Tuning a minibinder against a DUF1508 domain-containing protein

The starting design was a 68-residue minibinder that sat against its target, a DUF1508 domain-containing protein, with one strand paired along the edge of a target sheet and a helix lying across the sheet's face. Every structure and every effect on binding described here came from computational prediction, and none from a laboratory experiment.

Target sequence: MSPVASDESQAPDGTPERHARYDVHLDAEQHVRWRLIAPNGRVLARSARGHVTAGACRIELDRLRRRVVDLVPVIGRATGAPGWFWSVALEPSAPVALSARTYERLESCQVSYERFVRLLTVTEPDDW

Starting binder sequence: MLLYVVDEVYRNGQLIDVTEDIFAIAHRIFSDPEVLARAEKDPEGRWTVPYTDEDGNEWRFVYFTIPQ

Co-folded model of the target and the binder:
């Protein structure tokens, strides 16, 4: 179900919605996960794990947003599926976020991670 | 801050696919200075780091780094 009530749902002059946003949903184990959606509407990143409650999920997202300088990124290449993908952890080393897709070129994956870091800091989550 | 790019992963001598579970091990390795101190760099600029996990699996991660 698509939420209404976005501040930009009725942009004047037909200006398209171009804001990054966080989406929250339940996974198959009924755990709460977040996704970061880029201004072009594509999912850029997602939480690396599910959380028992929305509050726990929000606490980890808030920690991630506050501790950008502590992020430890890793890029890997899956042999079973073409492409590069990134993973990021806070210290200590548990992963907290993953790229939502793979990238054919390493440079594209690197740019995707850099964009993730930028959007993470400037995008505020809704109340959940 | 360095960006770690994992090229190949060996588990108990066997080259394996990189999956999300591999990233958990990668993050343990790359956040632990004692483990990283064992990495050896080849002339082509790749590093190889050995790591033994709690279950006794012997890992080797072949990687390189990029400045951020």
């Amino acid at each position: 179900m698509s939420p209404v009530a976005s501040d930009e749902s009725q942009a004047p002059d037909g200006t398209p919605e171009r804001h990054a946003r966080y989406d929250v949903h339940l996974d198959a184990e009924q755990h709460v996960r977040w996704r970061l959606i880029a201004p072009n509407g594509r999912v850029l990143a997602r939480s690396a794990r599910g959380h028992v409650t929305a509050g726990a999920c929000r606490i980890e997202l808030d920690r991630l947003r506050r501790r950008v300088v502590d992020l430890v990124p890793v890029i890997g290449r899956a042999t079973g599926a073409p492409g590069w993908f990134w993973s990021v952890a806070l210290e200590p080393s548990a992963p907290v976020a993953l790229s939502a897709r793979t990238y054919e070129r390493l440079e594209s994956c690197q740019v995707s991670y850099e964009r993730f870091v930028r959007l993470l800091t400037v995008t505020e989550p809704d109340d959940w | 801050m360095l960006l770690y790019v994992v090229d190949e992963v060996y588990r108990n001598g066997q080259l394996i696919d990189v999956t999300e579970d591999i990233f958990a091990i990668a993050h343990r390795i790359f956040s632990d200075p004692e483990v990283l101190a064992r990495a050896e760099k080849d002339p082509e600029g790749r590093w190889t780091v050995p790591y033994t996990d709690e279950d006794g699996n012997e890992w080797r991660f072949v990687y390189f780094t990029i400045p951020q």

On the binder's first strand, Tyr4 and Val6 made backbone hydrogen bonds with target Ile75, while Leu3 and Val5 packed against that same residue. From the helix, Phe23, Ala26, His27 and Phe30 gathered around target Val74, and on the fourth strand Phe64 and Ile66 rested on target Leu106. Each round mutated the current lead, meaning the best binder up to that point.

Round one tried His27Arg+Ile66Ser. His27 had hydrogen-bonded to target Ser87 and the Val72 backbone while touching Val74, Val88, Ala89 and Pro95, and Ile66 had lain against target Leu106 and Gln110. Relative to the starting design, the pair weakened the predicted association and was dropped. Arg27 kept the Ser87 bond but lost several other contacts, and Ser66 traded its packing for a hydrogen bond to Gln110. Either loss could have been responsible.

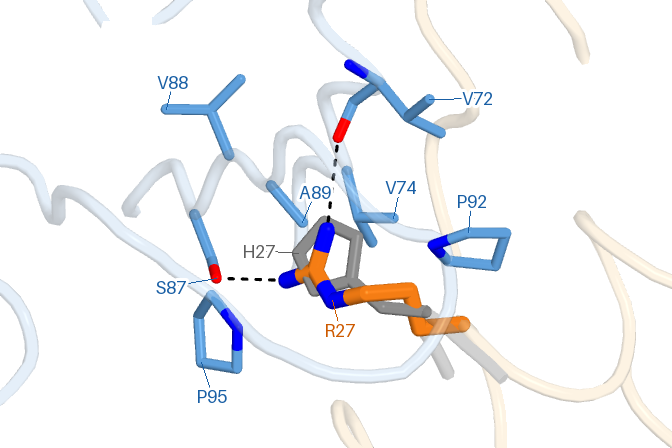
His27Arg is shown near target Val72, Val74 and Ser87, with the old side chain gray, the new one orange and target residues blue. These views use one predicted model apiece and draw its polar contacts as dashes; only those that persist from model to model count as bonds in the text.

Round two tried Tyr4Phe+His27Arg, changing the same histidine along with a tyrosine that had held target Ile75 through its backbone. For this variant, expected binding was on par with the starting design's, so the lead stood. Phe4 kept the backbone pairing, and Arg27 bonded to target Ser87 while also reaching Val72 and Pro95. Arginine was apparently tolerable in this setting.

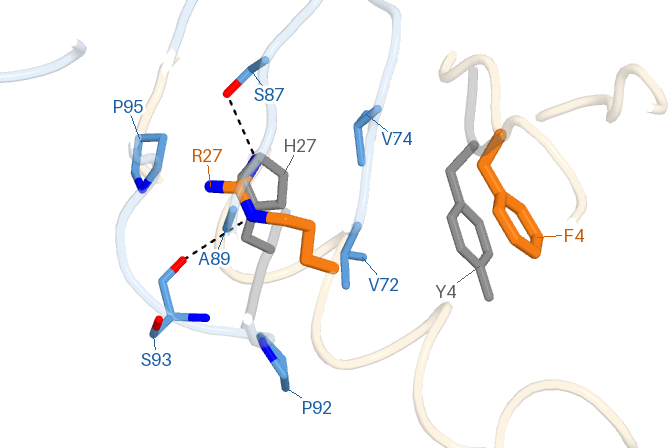
Tyr4Phe+His27Arg is shown with target Val72, Val74, Ser87 and Pro95.

Round three brought Gln14Glu+Arg28Ala. Gln14, in a loop, had no lasting contact with the target, and Arg28, on the helix, only grazed target Ser93. The modelled interface afterward was plausibly more stable, and this became the current lead. Glu14 still made no lasting contact, while Ala28 formed a backbone hydrogen bond with target Pro92. A shorter side chain may have let that target loop approach, though neither mutation was tested alone.

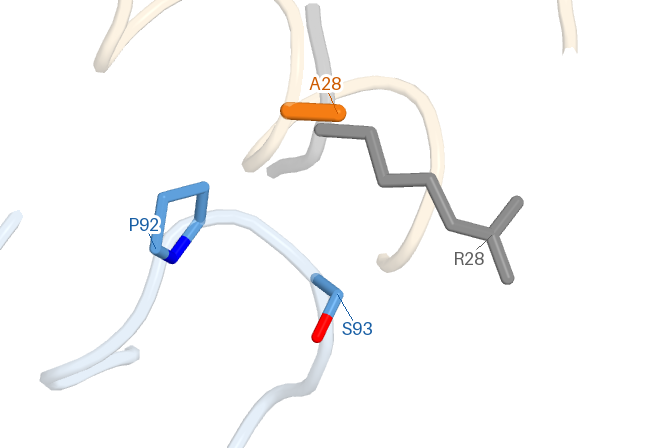
Arg28Ala is shown beside target Pro92 and Ser93.

Let's talk about round four, Phe23Ala+Phe30Ala. Phe23 had spread over target Val74, Gly76, Phe85 and Ser87, and Phe30 had leaned on Val74. The change badly hurt predicted binding and was discarded. Ala23 reached only Phe85, and Ala30 hardly met Val74. Removing both rings probably uncovered much of the hydrophobic patch beneath the helix.

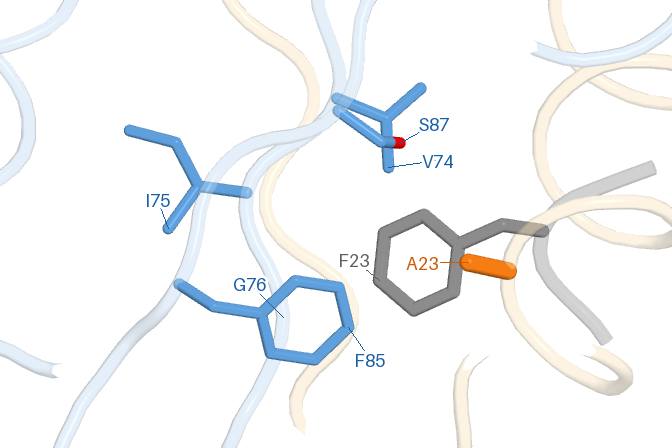
Phe23Ala is shown with target Val74, Gly76, Phe85 and Ser87.

Round five was Ala26Ser+Ile66Thr. In the current lead, Ala26 brushed target Val74 and Ile66 rested on target Gln110. Predicted affinity was compromised, and the lead stayed. Ser26 pressed against Val74, Thr66 hydrogen-bonded to Gln110, and binder Glu20 lost touch with target Leu98. Hydroxyl groups are costly to pull out of water, which may explain why a new hydrogen bond was not enough.

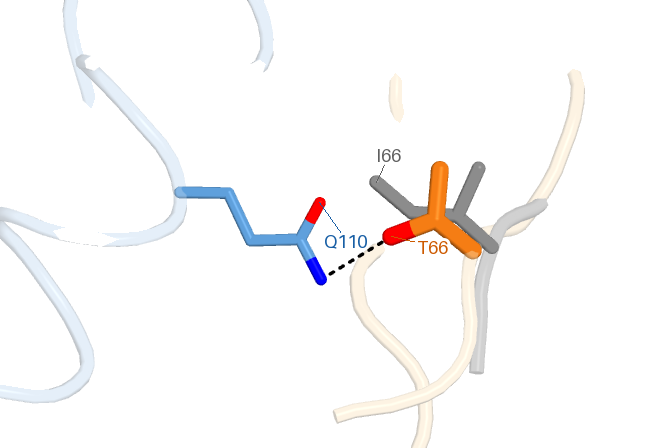
Ile66Thr is shown beside target Gln110.

Round six took Tyr4Trp+Val5Asn into the first strand, where Tyr4 had paired with target Ile75 and Val5 had nestled among target Ile75, Trp84 and Leu106. Under these mutations, computed affinity moved sharply downward, and the variant was set aside. It had no reliable bound arrangement, so there were no new contacts to read. A polar asparagine in that greasy site was a reasonable suspect, but the bulky tryptophan could have contributed.

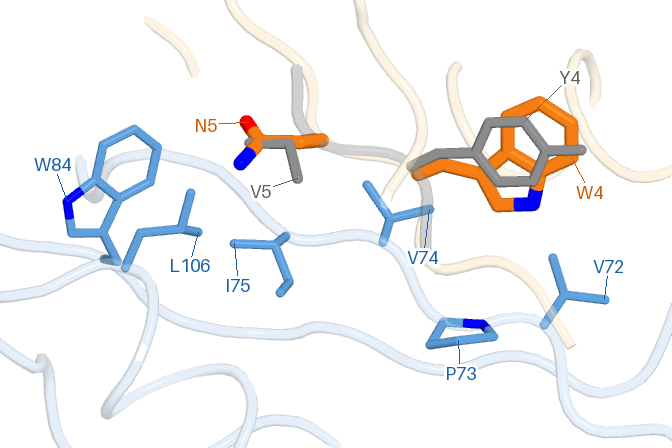
Tyr4Trp+Val5Asn is shown with target Ile75, Trp84 and Leu106.

Round seven tested His27Arg+Ala28Leu. His27 had sat among target Val74, Ser87, Val88, Ala89 and Pro95, and Ala28 had bonded to the backbone of target Pro92. Relative to the current lead, the pair weakened the modelled association and was not kept. Arg27 gained a hydrogen bond to the Pro92 backbone but lost Val88, while Leu28 swapped its backbone bond for packing. Two larger neighbors may have fitted less comfortably against this loop.

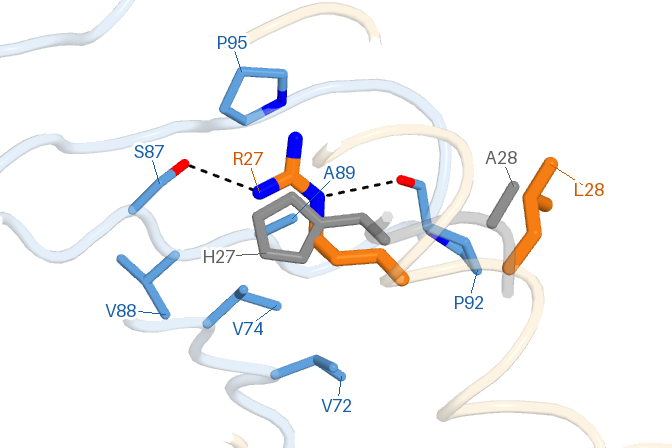
His27Arg+Ala28Leu is shown with target Ser87, Val88, Pro92 and Pro95.

Round eight made two helix mutations, Glu20Val+Ser31Met. Glu20 had touched target Leu98, and Ser31 target Pro92. For this variant, binding was expected to be stronger than the current lead's, and both mutations were carried forward. Val20 kept the Leu98 contact, while Met31 stretched across target Val72, Leu90, Glu91 and Pro92. Methionine's flexible, nonpolar reach offered one explanation, and removing a charge beside a leucine offered another.

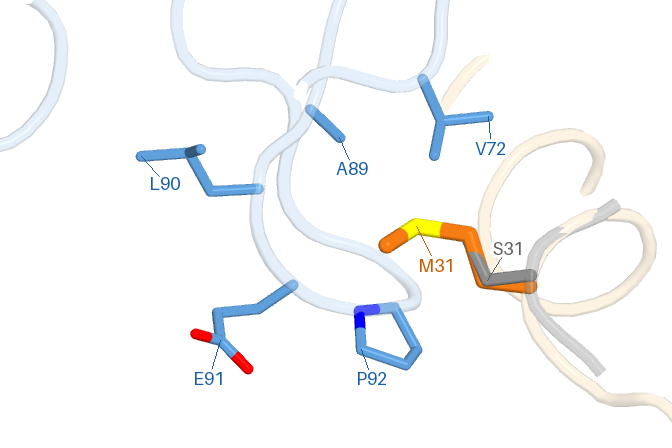
Ser31Met is shown with target Val72, Leu90, Glu91 and Pro92.

Round nine tried His27Phe+Met31Ser, replacing the histidine bonded to target Ser87 and the methionine lying along target Leu90 to Pro92. The predicted interface was plausibly less stable, so the lead held. Phe27 packed widely but could not make the side-chain hydrogen bond, and Ser31 touched only Pro92. The larger ring apparently did not make up for what the pair gave away.

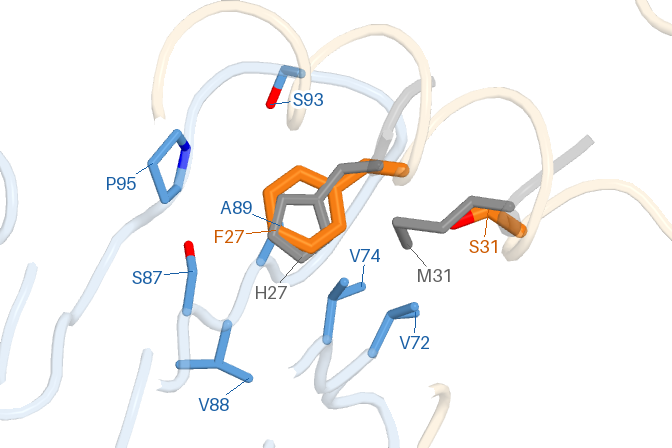
His27Phe+Met31Ser is shown with target Val72, Val74, Ser87 and Ala89.

Let's turn to round ten, Leu3Phe+Met31Lys. Leu3 had contacted target Pro73, Ile75 and Gln110, and Met31 had covered target Val72 and the nearby loop. Predicted binding hardly changed, and neither mutation was adopted. Phe3 added target Tyr113, whereas Lys31 kept Glu91 and Pro92 but let go of Val72 and Leu90. A gain may have offset a loss, or both may have mattered little.

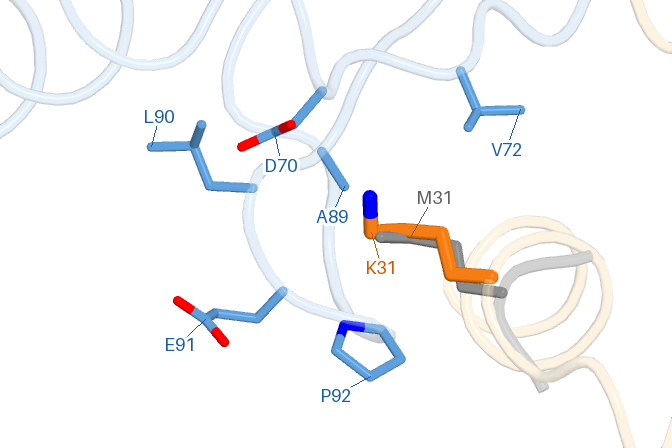
Met31Lys is shown with target Val72, Leu90, Glu91 and Pro92.

Round eleven paired Leu3Val+Pro67Gln. Both old residues had met target Gln110, Leu3 by packing and Pro67, on the fourth strand, only faintly. Predicted affinity was essentially unaltered, and the lead remained. Val3 retained target Pro73 and Ile75, Gln67 found no consistent partner, and binder Gln68 reached target Glu114. The contact between position 3 and Gln110 therefore seemed dispensable here.

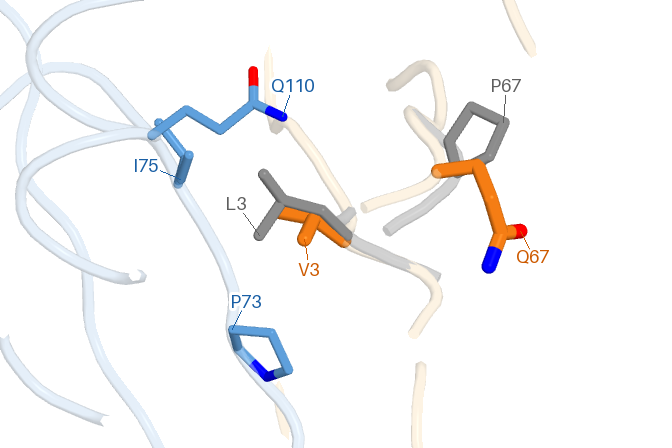
Leu3Val+Pro67Gln is shown with target Pro73, Ile75 and Gln110.

Round twelve was Tyr4Met+Ala28Val. Tyr4 had its backbone pairing with target Ile75, and Ala28 by now rested against target Ser93. Under this pair, computed affinity did not move appreciably, and the lead was retained. Met4 preserved the pairing, and Val28 touched both Pro92 and Ser93 of the target. Backbone bonds need no particular side chain, which may be why methionine was accepted.

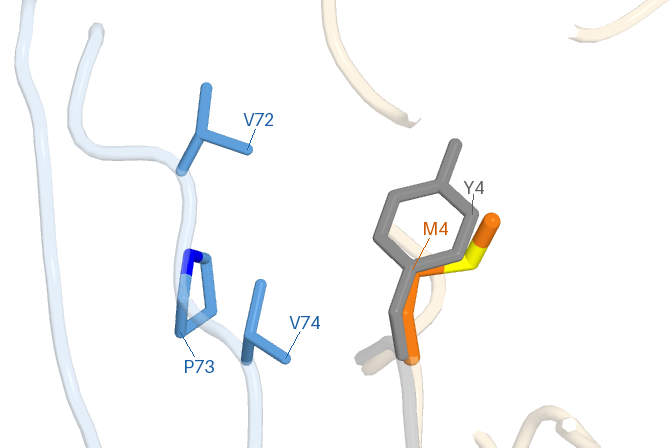
Tyr4Met is shown beside target Val72, Pro73 and Val74.

Round thirteen combined Tyr4Leu+His27Arg, at residues that had hydrogen-bonded to target Ile75 and Ser87, respectively. Relative to the current lead, it greatly weakened the predicted association and was dropped. Both bonds survived, Leu4 met target Val74, and binder Asp7 gained a salt bridge with target Arg77. However, binder Phe23 lost target Ser87, Phe30 lost Val74, and Met31 lost Leu90. The helix may have been unseated, at a cost the new contacts could not cover.

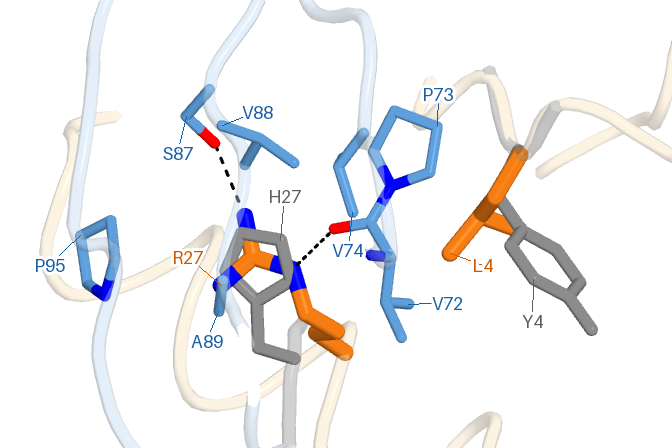
Tyr4Leu+His27Arg is shown with target Val72, Val74 and Ser87.

Round fourteen made a single mutation, Val18Phe, in a binder loop where valine had only skimmed target Arg77, Ala78, Thr79 and Phe85. For this variant, expected binding was far stronger than the current lead's, and it took over. Phe18 settled against target Gly76 and Phe85. Elsewhere, binder Tyr4 added a backbone bond with target Pro73, Phe23 reached Leu98, and Met31 reached Ala89. Glycine has no side chain, so the new ring probably filled open space above Gly76, next to an aromatic partner.

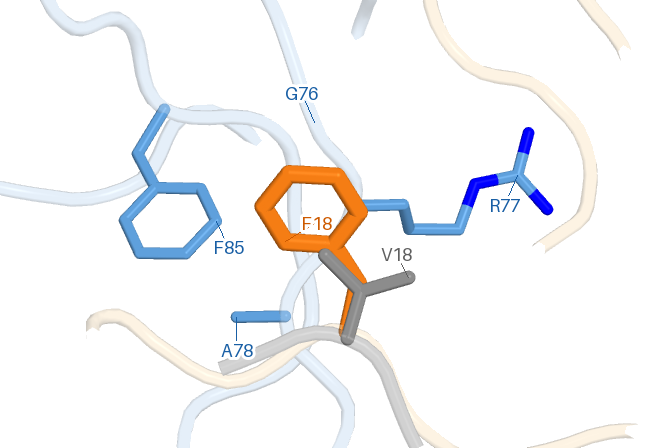
Val18Phe is shown with target Gly76, Arg77, Ala78 and Phe85.

Round fifteen tested Tyr4Phe alone. Tyr4 now lay against target Val72 and made backbone bonds with Pro73 and Ile75. The modelled interface was plausibly as stable as before, so tyrosine stayed. Phe4 reproduced all those contacts, suggesting that the hydroxyl contributed little.

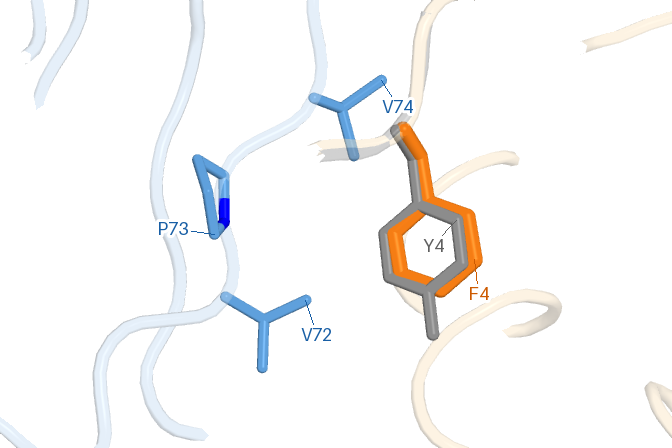
Tyr4Phe is shown beside target Val72, Pro73 and Val74.

Let's consider round sixteen, Ala26Tyr, at a helix position whose methyl group had rested on target Val74. It severely hurt predicted binding and was rejected. Tyr26 still touched Val74, and the binder picked up contacts around target Arg77. But binder Tyr4 lost its Val72 contact and Pro73 bond, and Asp17 lost its hydrogen bond to target Thr79. The large ring likely acted as a wedge, shifting the binder and loosening the strand pairing.

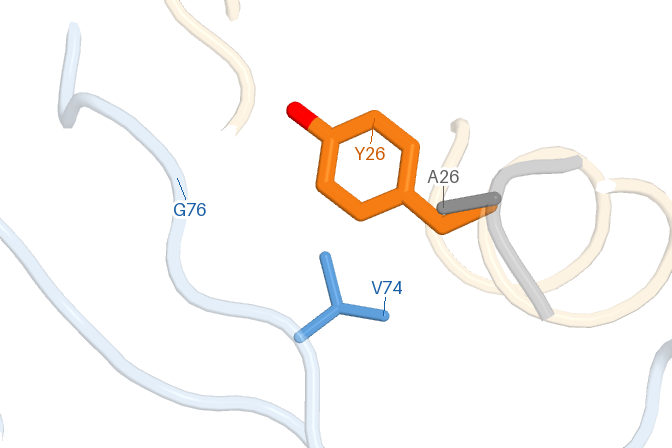
Ala26Tyr is shown with target Val74 and Gly76.

The best design overall was the one from round fourteen, carrying Gln14Glu+Val18Phe+Glu20Val+Arg28Ala+Ser31Met. It was predicted to bind far better than the starting design, and its interface was modelled with confidence.

Final binder sequence: MLLYVVDEVYRNGELIDFTVDIFAIAHAIFMDPEVLARAEKDPEGRWTVPYTDEDGNEWRFVYFTIPQ

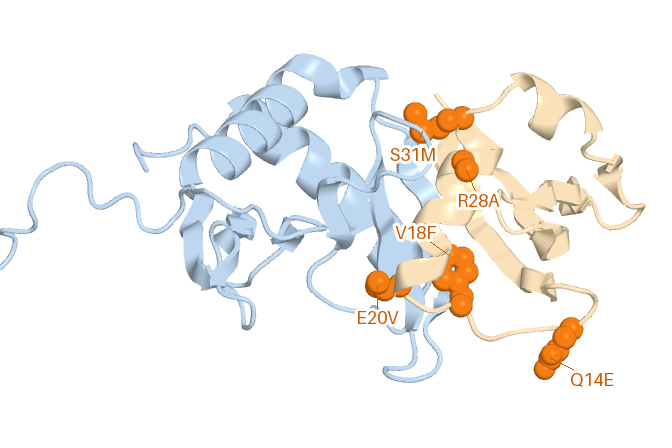
The whole final complex is shown with the target pale blue, the binder pale orange and the side chains that differ from the start as orange spheres.

So what did this target want? The predictions favored a binder strand paired with the backbone of target Pro73 and Ile75, with a nonpolar residue such as Val5 facing Trp84 and Leu106. Binder position 3 accepted leucine, valine or phenylalanine, and position 4 accepted tyrosine, phenylalanine or methionine, although variants with leucine or tryptophan there fared much worse. Over target Val74, Gly76 and Phe85, the predictions favored aromatic rings at binder positions 18, 23 and 30, with Phe18 the only gain traced to a single mutation. They also favored a small alanine at 26 and a histidine at 27, which both packed and bonded to target Ser87. Nonpolar residues at 20 and 66, a compact one at 28 and methionine at 31 were supported only by paired mutations.

The predictions argued against adding bulk at binder position 26, stripping the rings from 23 and 30 together and, less certainly, placing polar side chains at 5 or 66. No variant that replaced His27 came out ahead. New hydrogen bonds and salt bridges repeatedly appeared in designs predicted to bind worse, so an added polar contact seemed a poor trade for packing that was already in place.